Researcher: The target is the bacterial UPF0102 protein AUJ75_00575, or possibly one domain of it: MHNTGKGRFGEAVAVRFLKKRGYSILNKNYRCRFGEMDIIAREGATLCFIEVKFRYDTRYGLPEESITPKKIFRLYKIADYYLSYNGLADISCRFDVVSIMKNEKGLLDIKVIKEAF

The starting binder is a nanobody: QVQLQESGGGLVQPGGSLRLSCAASGSIFDVRATGWYRQAPGKQREPVAISPDKYGTLYAEPVKGRFTISRDNAQNKVYLQMNSLKPEDTAVYYCWLLPKGTNRWSWGQGTQVTVSS

Computed backbone of the complex, before any changes:
């Protein structure tokens, strides 16, 4: 099963950016029976479940990808499954978002939103 | 360190109702999310209801319209009202908190709910 080039590109950009910011990448495109988590990484002692959002500049009203309540519920399911499967209890973990926006000049503006939800 | 204690479980007939209560020790008023998970015998633990601080409350599909999460921040309590109970709702129910800042997922000890004729 192949993803679109845009999806893979956004995840690759996010991984590179996170590494430069001191994150240790544990999984990319983690899959389980409840769905998929884009990136699982560690920042210091904190396990981070990371969703990557890729969007174009919205100055001209282009749709912006958002994390729906339904997706948030699914991400909590996936996170708990990951923790249980790996025997990880009583650790710091949070949900982060990497927001990638391609501006009108074609440059990427990358942000990490910690504790996004 | 927050401790969570569930109560209100028990044996109930199909179609009946139960109200689960979760008391938090300590004075934690501000959380990223709170909710209820359940684990049926031989099954993976799964979220039933999640109430994030920035998003609307989410329910698992099998319980929508039957279960309602609520909380009393002044008393540090979280509730789960369960109506129209079915045998497939039989499980140990766990209260859960995700505190801001520390991000250490906190779990209660669990309370048994058994729905049987």
């Amino acid at each position: 099963m192949h993803n679109t080039g845009k999806g893979r590109f956004g995840e690759a950009v996010a991984v590179r950016f996170l590494k430069k910011r001191g994150y240790s990448i544990l999984n990319k495109n983690y899959r389980c029976r409840f769905g998929e988590m884009d990136i699982i990484a560690r920042e210091g002692a904190t396990l981070c479940f990371i969703e990557v959002k890729f969007r174009y500049d919205t100055r001209y009203g282009l749709p912006e990808e958002s994390i729906t309540p339904k997706k948030i519920f699914r991400l909590y399911k996936i996170a708990d499954y990951y923790l249980s499967y790996n025997g990880l209890a009583d650790i710091s973990c949070r949900f982060d978002v990497v927001s990638i926006m391609k501006n009108e000049k074609g440059l990427l503006d990358i942000k990490v939103i910690k504790e996004a939800f | 360190q927050v401790q969570l204690q569930e109560s209100g479980g028990g044996l109930v007939q199909p179609g009946g109702s139960l109200r689960l209560s979760c008391a938090a020790s300590g004075s934690i008023f501000d959380v990223r999310a709170t909710g209820w998970y359940r684990q049926a015998p031989g099954k993976q633990r799964e979220p039933v209801a999640i109430s994030p601080d920035k998003y609307g409350t989410l329910y698992a599909e099998p319980v929508k319209g039957r279960f309602t999460i609520s909380r009393d921040n002044a008393q540090n309590k979280v509730y789960l009202q369960m109506n129209s109970l079915k045998p497939e709702d039989t499980a140990v129910y766990y209260c859960w908190l995700l505190p801001k800042g520390t991000n250490r997922w906190s779990w209660g000890q669990g309370t048994q709910v058994t729905v049987s004729s």

How does it sit?

Modeller: The structures are computer models, and every binding effect is predicted from them rather than measured. Numbering runs sequentially along each chain, not by an antibody scheme. The nanobody's CDR2 and framework cover a target helix carrying F73, Y76 and D80. In CDR3, W105 lies against target Y76, L83 and F95, while N103 pairs backbones with the target strand at C93. Binder R32, R45 and R104 form salt bridges with target E115, D80 and D90, respectively.

Researcher: The first design has I50→Y, L58→Y, W96→D and N103→Q. I50 and W96 touch target Y76, L58 covers P69, I72 and F73, and N103 meets the strand. True or false: binding changes very little.

Modeller: False; predicted binding deteriorates sharply. No reliable pose emerges. Crowding the helix with tyrosines or putting a charge beside Y76 could be responsible, but the swaps cannot be separated.

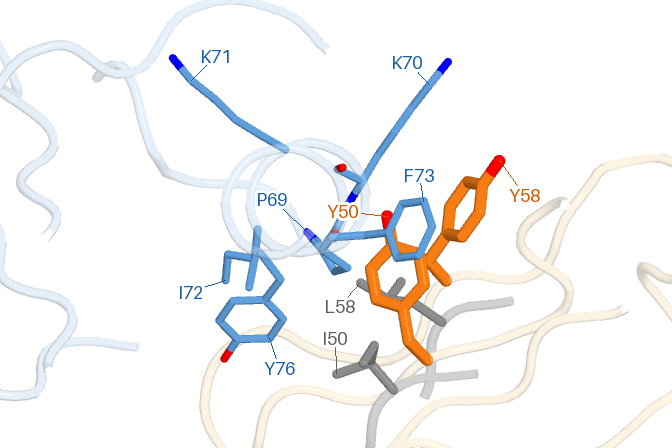
I50→Y and L58→Y near target P69, I72, F73 and Y76, with old side chains gray, new ones orange and target residues blue. Each close-up shows one of several predicted models, with close polar atoms joined by dashes; the discussion ignores those that don't recur across predictions.

Researcher: Binder G101 hydrogen-bonds to target E115 through its backbone. How would you characterise the impact of G101→R?

Modeller: The modelled bound state is essentially unaltered. The arginine finds no lasting partner, while binder K54 gains a bond to E115's backbone, perhaps compensating. The starting design remains the parent, the best so far.

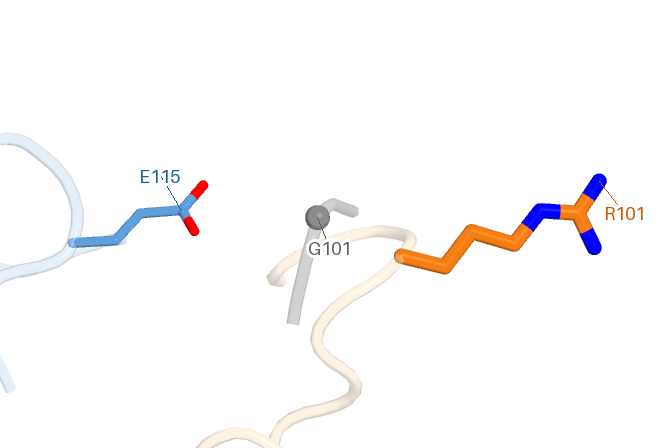
G101→R beside target E115.

Researcher: Y55 touches target I72 and F117, L58 the helix, G101 E115, and N103 the strand. Would Y55→F, L58→A, G101→E and N103→G make the binder better?

Modeller: Probably not; the prediction looks unchanged, so the parent stays. E101 has no steady contact, but F55 retains the old partners, A58 still reaches target P69 and F73, and G103 keeps the backbone pairing, which needs no side chain.

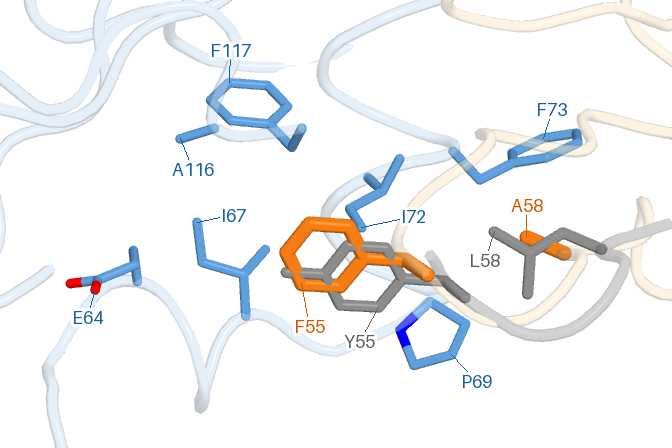
Y55→F and L58→A near target P69, I72, F73, A116 and F117.

Researcher: Next are I50→L, N103→V and R104→K, where the old residues meet target F73 and Y76, C93, and D90, respectively. Is this design going to bind worse?

Modeller: Yes, far worse in the prediction, with no dependable pose. Conservative swaps still change shape: leucine branches differently from isoleucine, and valine adds bulk close to the paired backbone. Either might interfere.

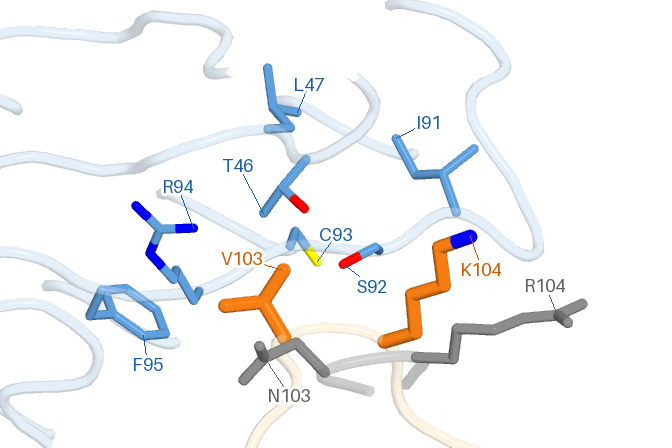
N103→V and R104→K, laid onto the earlier design's pose, near target S92, C93 and R94.

Researcher: A33 grazes target Y76, P52 has no steady contact, L58 rests on the helix, and T102's backbone bonds to S92. Suppose A33→L, P52→E, L58→F and T102→G were introduced. What would happen?

Modeller: Binding would probably weaken greatly. The model cannot place this binder with confidence. An aromatic ring at 58 is again a suspect, though never tested alone.

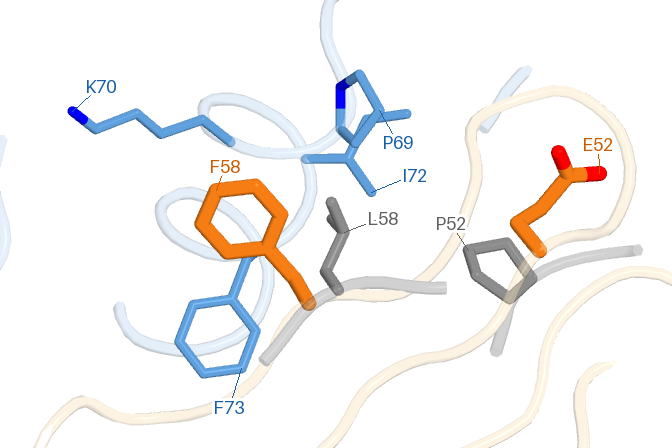
L58→F and P52→E near target P69, I72 and F73.

Researcher: Consider K54→G, N103→G and R104→K. K54 brushes target E115 and A116, N103 lies against C93, R94 and E115, and R104 bridges to D90. True or false: binding changes very little.

Modeller: False; predicted binding improves, and this becomes the parent. G54 makes no steady contact, G103 keeps the backbone pairing, and K104 rests against target D90 and I91. Binder A33 and L98 now lie against target Y76 and F95, although R32 loses its salt bridge. Less bulk may help the loops settle, but no single swap can take the credit.

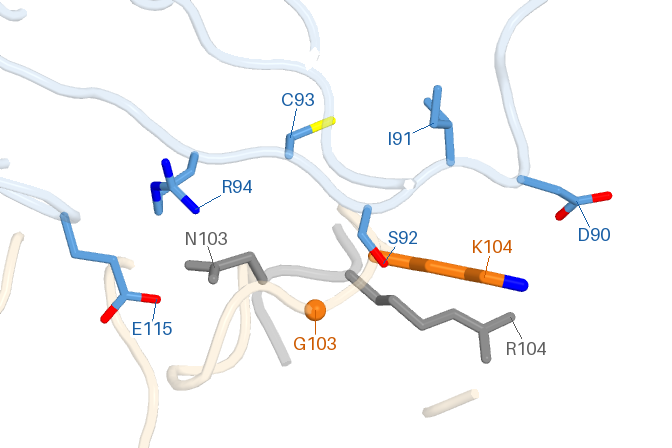
N103→G and R104→K near target D90, I91, C93 and R94.

Researcher: Now I50→Y, Y55→F and K104→H. The old residues touch target F73 and Y76, I72 and F117, and D90 and I91, respectively. What is the impact on the bound state?

Modeller: It is predicted to be strongly destabilised. Y50 and H104 retain their partners, but F55 loses target F117, and G103's pairing with C93 disappears. Since F55 was tolerated earlier, the other swaps are likelier to have displaced the binder.

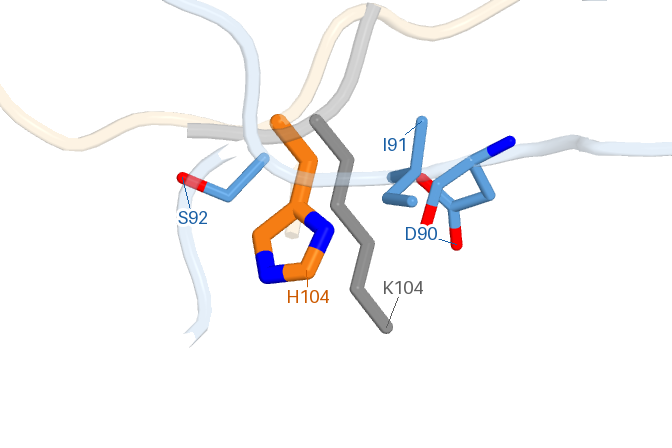
K104→H beside target D90, I91 and S92.

Researcher: Y59 and K100 only skim target F73 and E115, and G103 pairs with C93. Would Y59→W, K100→L and G103→Y help?

Modeller: Probably not; the prediction looks much worse and yields no trustworthy pose. Tyrosine may be too bulky where the backbones meet, though the other swaps could contribute.

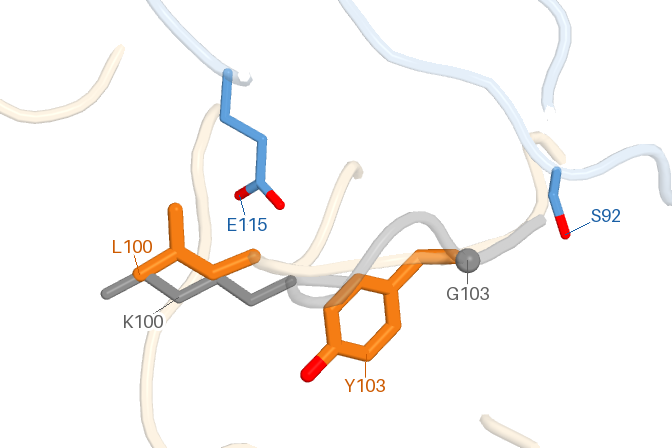
G103→Y and K100→L near target S92 and E115.

Researcher: P99 makes only glancing contact with target E115. Is the P99→S design going to bind worse?

Modeller: No, about equally, by prediction. Serine is just as peripheral, and the loop apparently manages without proline's rigidity. The parent is unchanged.

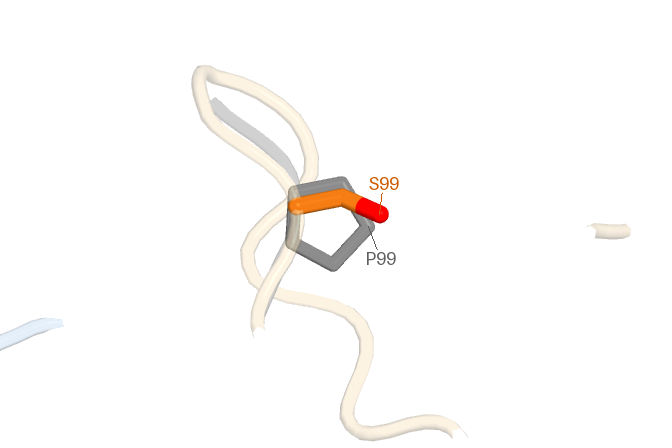
P99→S, with no target residue close enough to be drawn.

Researcher: R32 lies on target E115 and F117, L98 on F95, and Y59 and P99 skim F73 and E115. What would R32→L, Y59→D, L98→Q and P99→E do?

Modeller: Binding would probably weaken a great deal. L32 hardly reaches the target, and Q98 trades contact with F95 for a bond to C93's backbone. D59 stays marginal and E99 has no steady partner. Lost nonpolar contact and a more negative charge near target E115 are plausible causes.

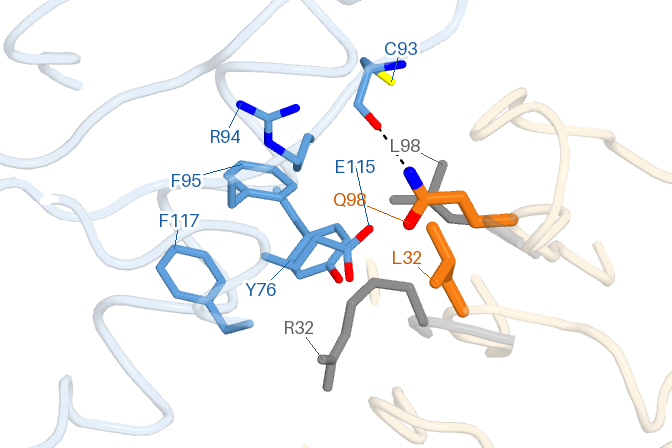
L98→Q and R32→L near target C93, F95, E115 and F117.

Researcher: Take Y55→H, T102→V and K104→R. Y55 covers target I72 and F117, T102 meets T46, S92 and R94, and K104 touches D90 and I91. True or false: little changes.

Modeller: False; predicted binding deteriorates markedly. R104 restores the salt bridge to target D90, but H55 and V102 scarcely touch anything, and the C93 pairing goes. The recovered charge pair seemingly cannot offset those losses.

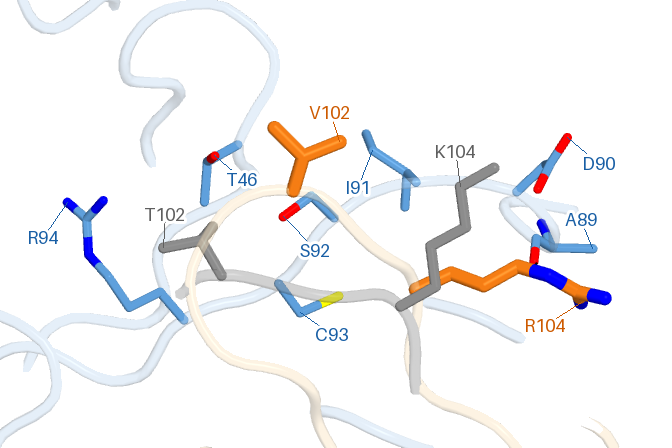
K104→R and T102→V near target T46, D90, S92 and C93.

Researcher: In this parent, L58 rests on target P69 and F73. How does L58→M affect the bound state?

Modeller: It is stabilised in the model, and M58 is carried forward. Its partners are the same, so the contacts do not explain the gain. An unbranched, flexible side chain may fit the helix more easily.

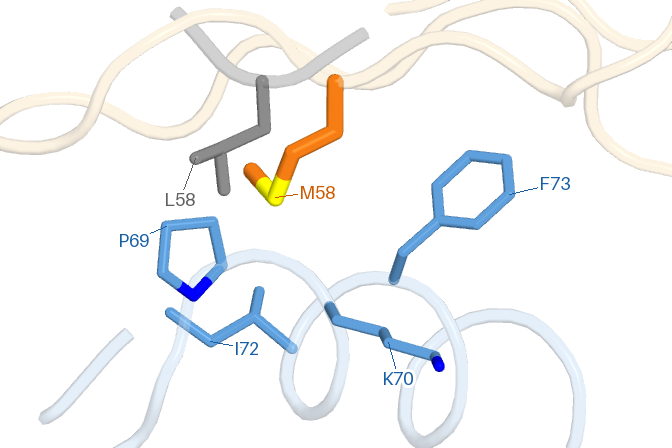
L58→M near target P69, I72 and F73.

Researcher: I50 spans target F73 and Y76. Would I50→A make the binder better?

Modeller: Probably not; predicted binding looks worse. Alanine reaches only F73, and binder A33 also loses target Y76. This lone swap suggests that isoleucine fills useful space against the aromatic rings.

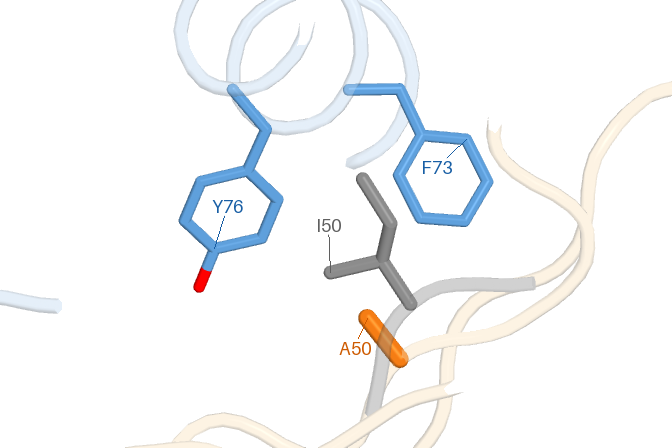
I50→A beside target F73 and Y76.

Researcher: P52 now touches target I72, while G101 and G103 make backbone bonds to E115 and C93. Will P52→Y, G101→K and G103→N bind worse?

Modeller: Yes, far worse, according to the model. Y52 adds contact with target F73 and Y76, and N103 bonds to E115, but K101 has no steady partner and binder L98 leaves target C93 and F95. The added bulk may prevent CDR3 from seating properly.

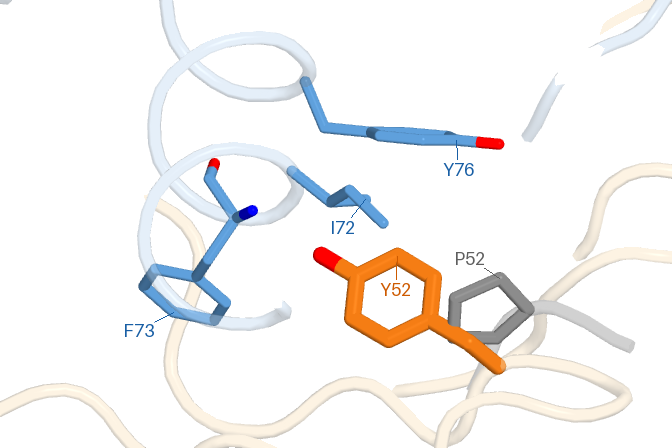
P52→Y near target I72, F73 and Y76.

Researcher: D53 has no steady contact, M58 rests on target P69 and F73, and P99 and K100 graze E115. Suppose we introduce D53→S, M58→A, P99→S and K100→R?

Modeller: Binding would likely improve, making this the parent. A58 keeps both partners, R100 lies against target E115, and the serines stay peripheral. Binder Y37, T102 and K104 gain hydrogen bonds to target D80, S92 and D90. Arginine's reach toward the acidic E115 may help, but its contribution is not isolated.

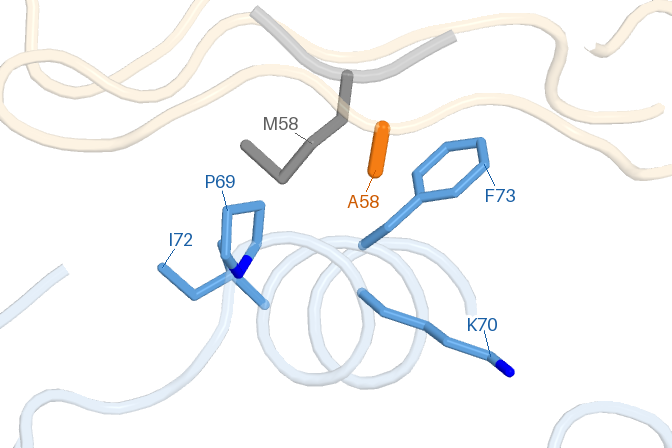
M58→A near target P69, I72 and F73.

Researcher: G103 pairs backbones with target C93. True or false: G103→L changes binding very little.

Modeller: False; predicted binding deteriorates. Leucine keeps the pairing and touches target S92, R94 and E115, but binder G101 loses its bond to E115. A greasy side chain probably suits these polar neighbours poorly and nudges the loop aside.

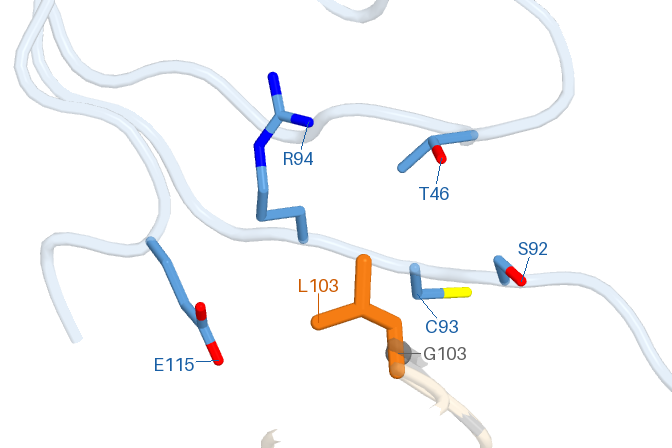
G103→L near target S92, C93, R94 and E115.

Researcher: G56 grazes target P69, R100 rests on E115, and G103 and K104 bond to the backbones of C93 and D90. What is the impact of G56→T, R100→K, G103→N and K104→L?

Modeller: The modelled bound state is greatly destabilised. T56 gains contact with target P69 and N103 keeps the pairing, but K100 and L104 barely reach the target, and binder Y37 loses its bond to D80. Weaker polar contacts with these acidic residues may be the cause.

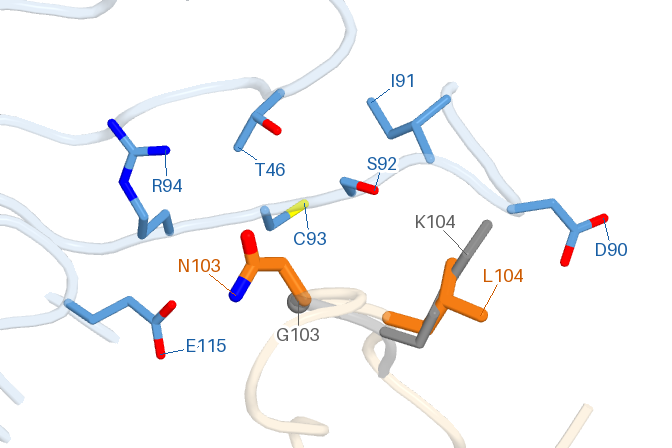
G103→N and K104→L near target D90, S92, C93 and R94.

Researcher: Which design is best overall?

Modeller: The one carrying D53→S, K54→G, L58→A, P99→S, K100→R, N103→G and R104→K. It has a confidently modelled interface and is predicted to bind far better than the start: QVQLQESGGGLVQPGGSLRLSCAASGSIFDVRATGWYRQAPGKQREPVAISPSGYGTAYAEPVKGRFTISRDNAQNKVYLQMNSLKPEDTAVYYCWLLSRGTGKWSWGQGTQVTVSS

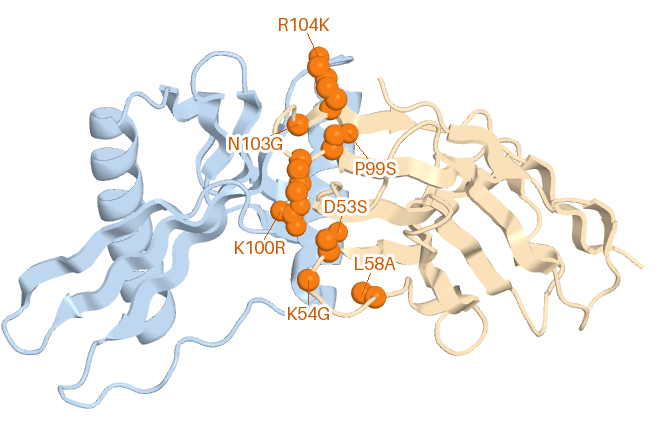
The whole final complex, with the target pale blue, the binder pale orange and side chains that differ from the start as orange spheres.

Researcher: What does this target want from a binder?

Modeller: The predictions favor well-fitted nonpolar cover. Binder I50 spans target F73 and Y76, W96, L98 and W105 gather around Y76, and Y55 covers I72 and F117. Position 58 accepts methionine or alanine. Against target C93, they favor backbone pairing through a glycine at binder 103. Around the edges, they favor polar and basic partners: binder Y37 and R45 for target D80, R32 and R100 for E115, and K104 for D90.

They argue against shrinking I50 or putting leucine at 103. Aromatics at 50, 58 or 103, and polar replacements for W96 or L98, also look risky, though that evidence comes only from combined swaps.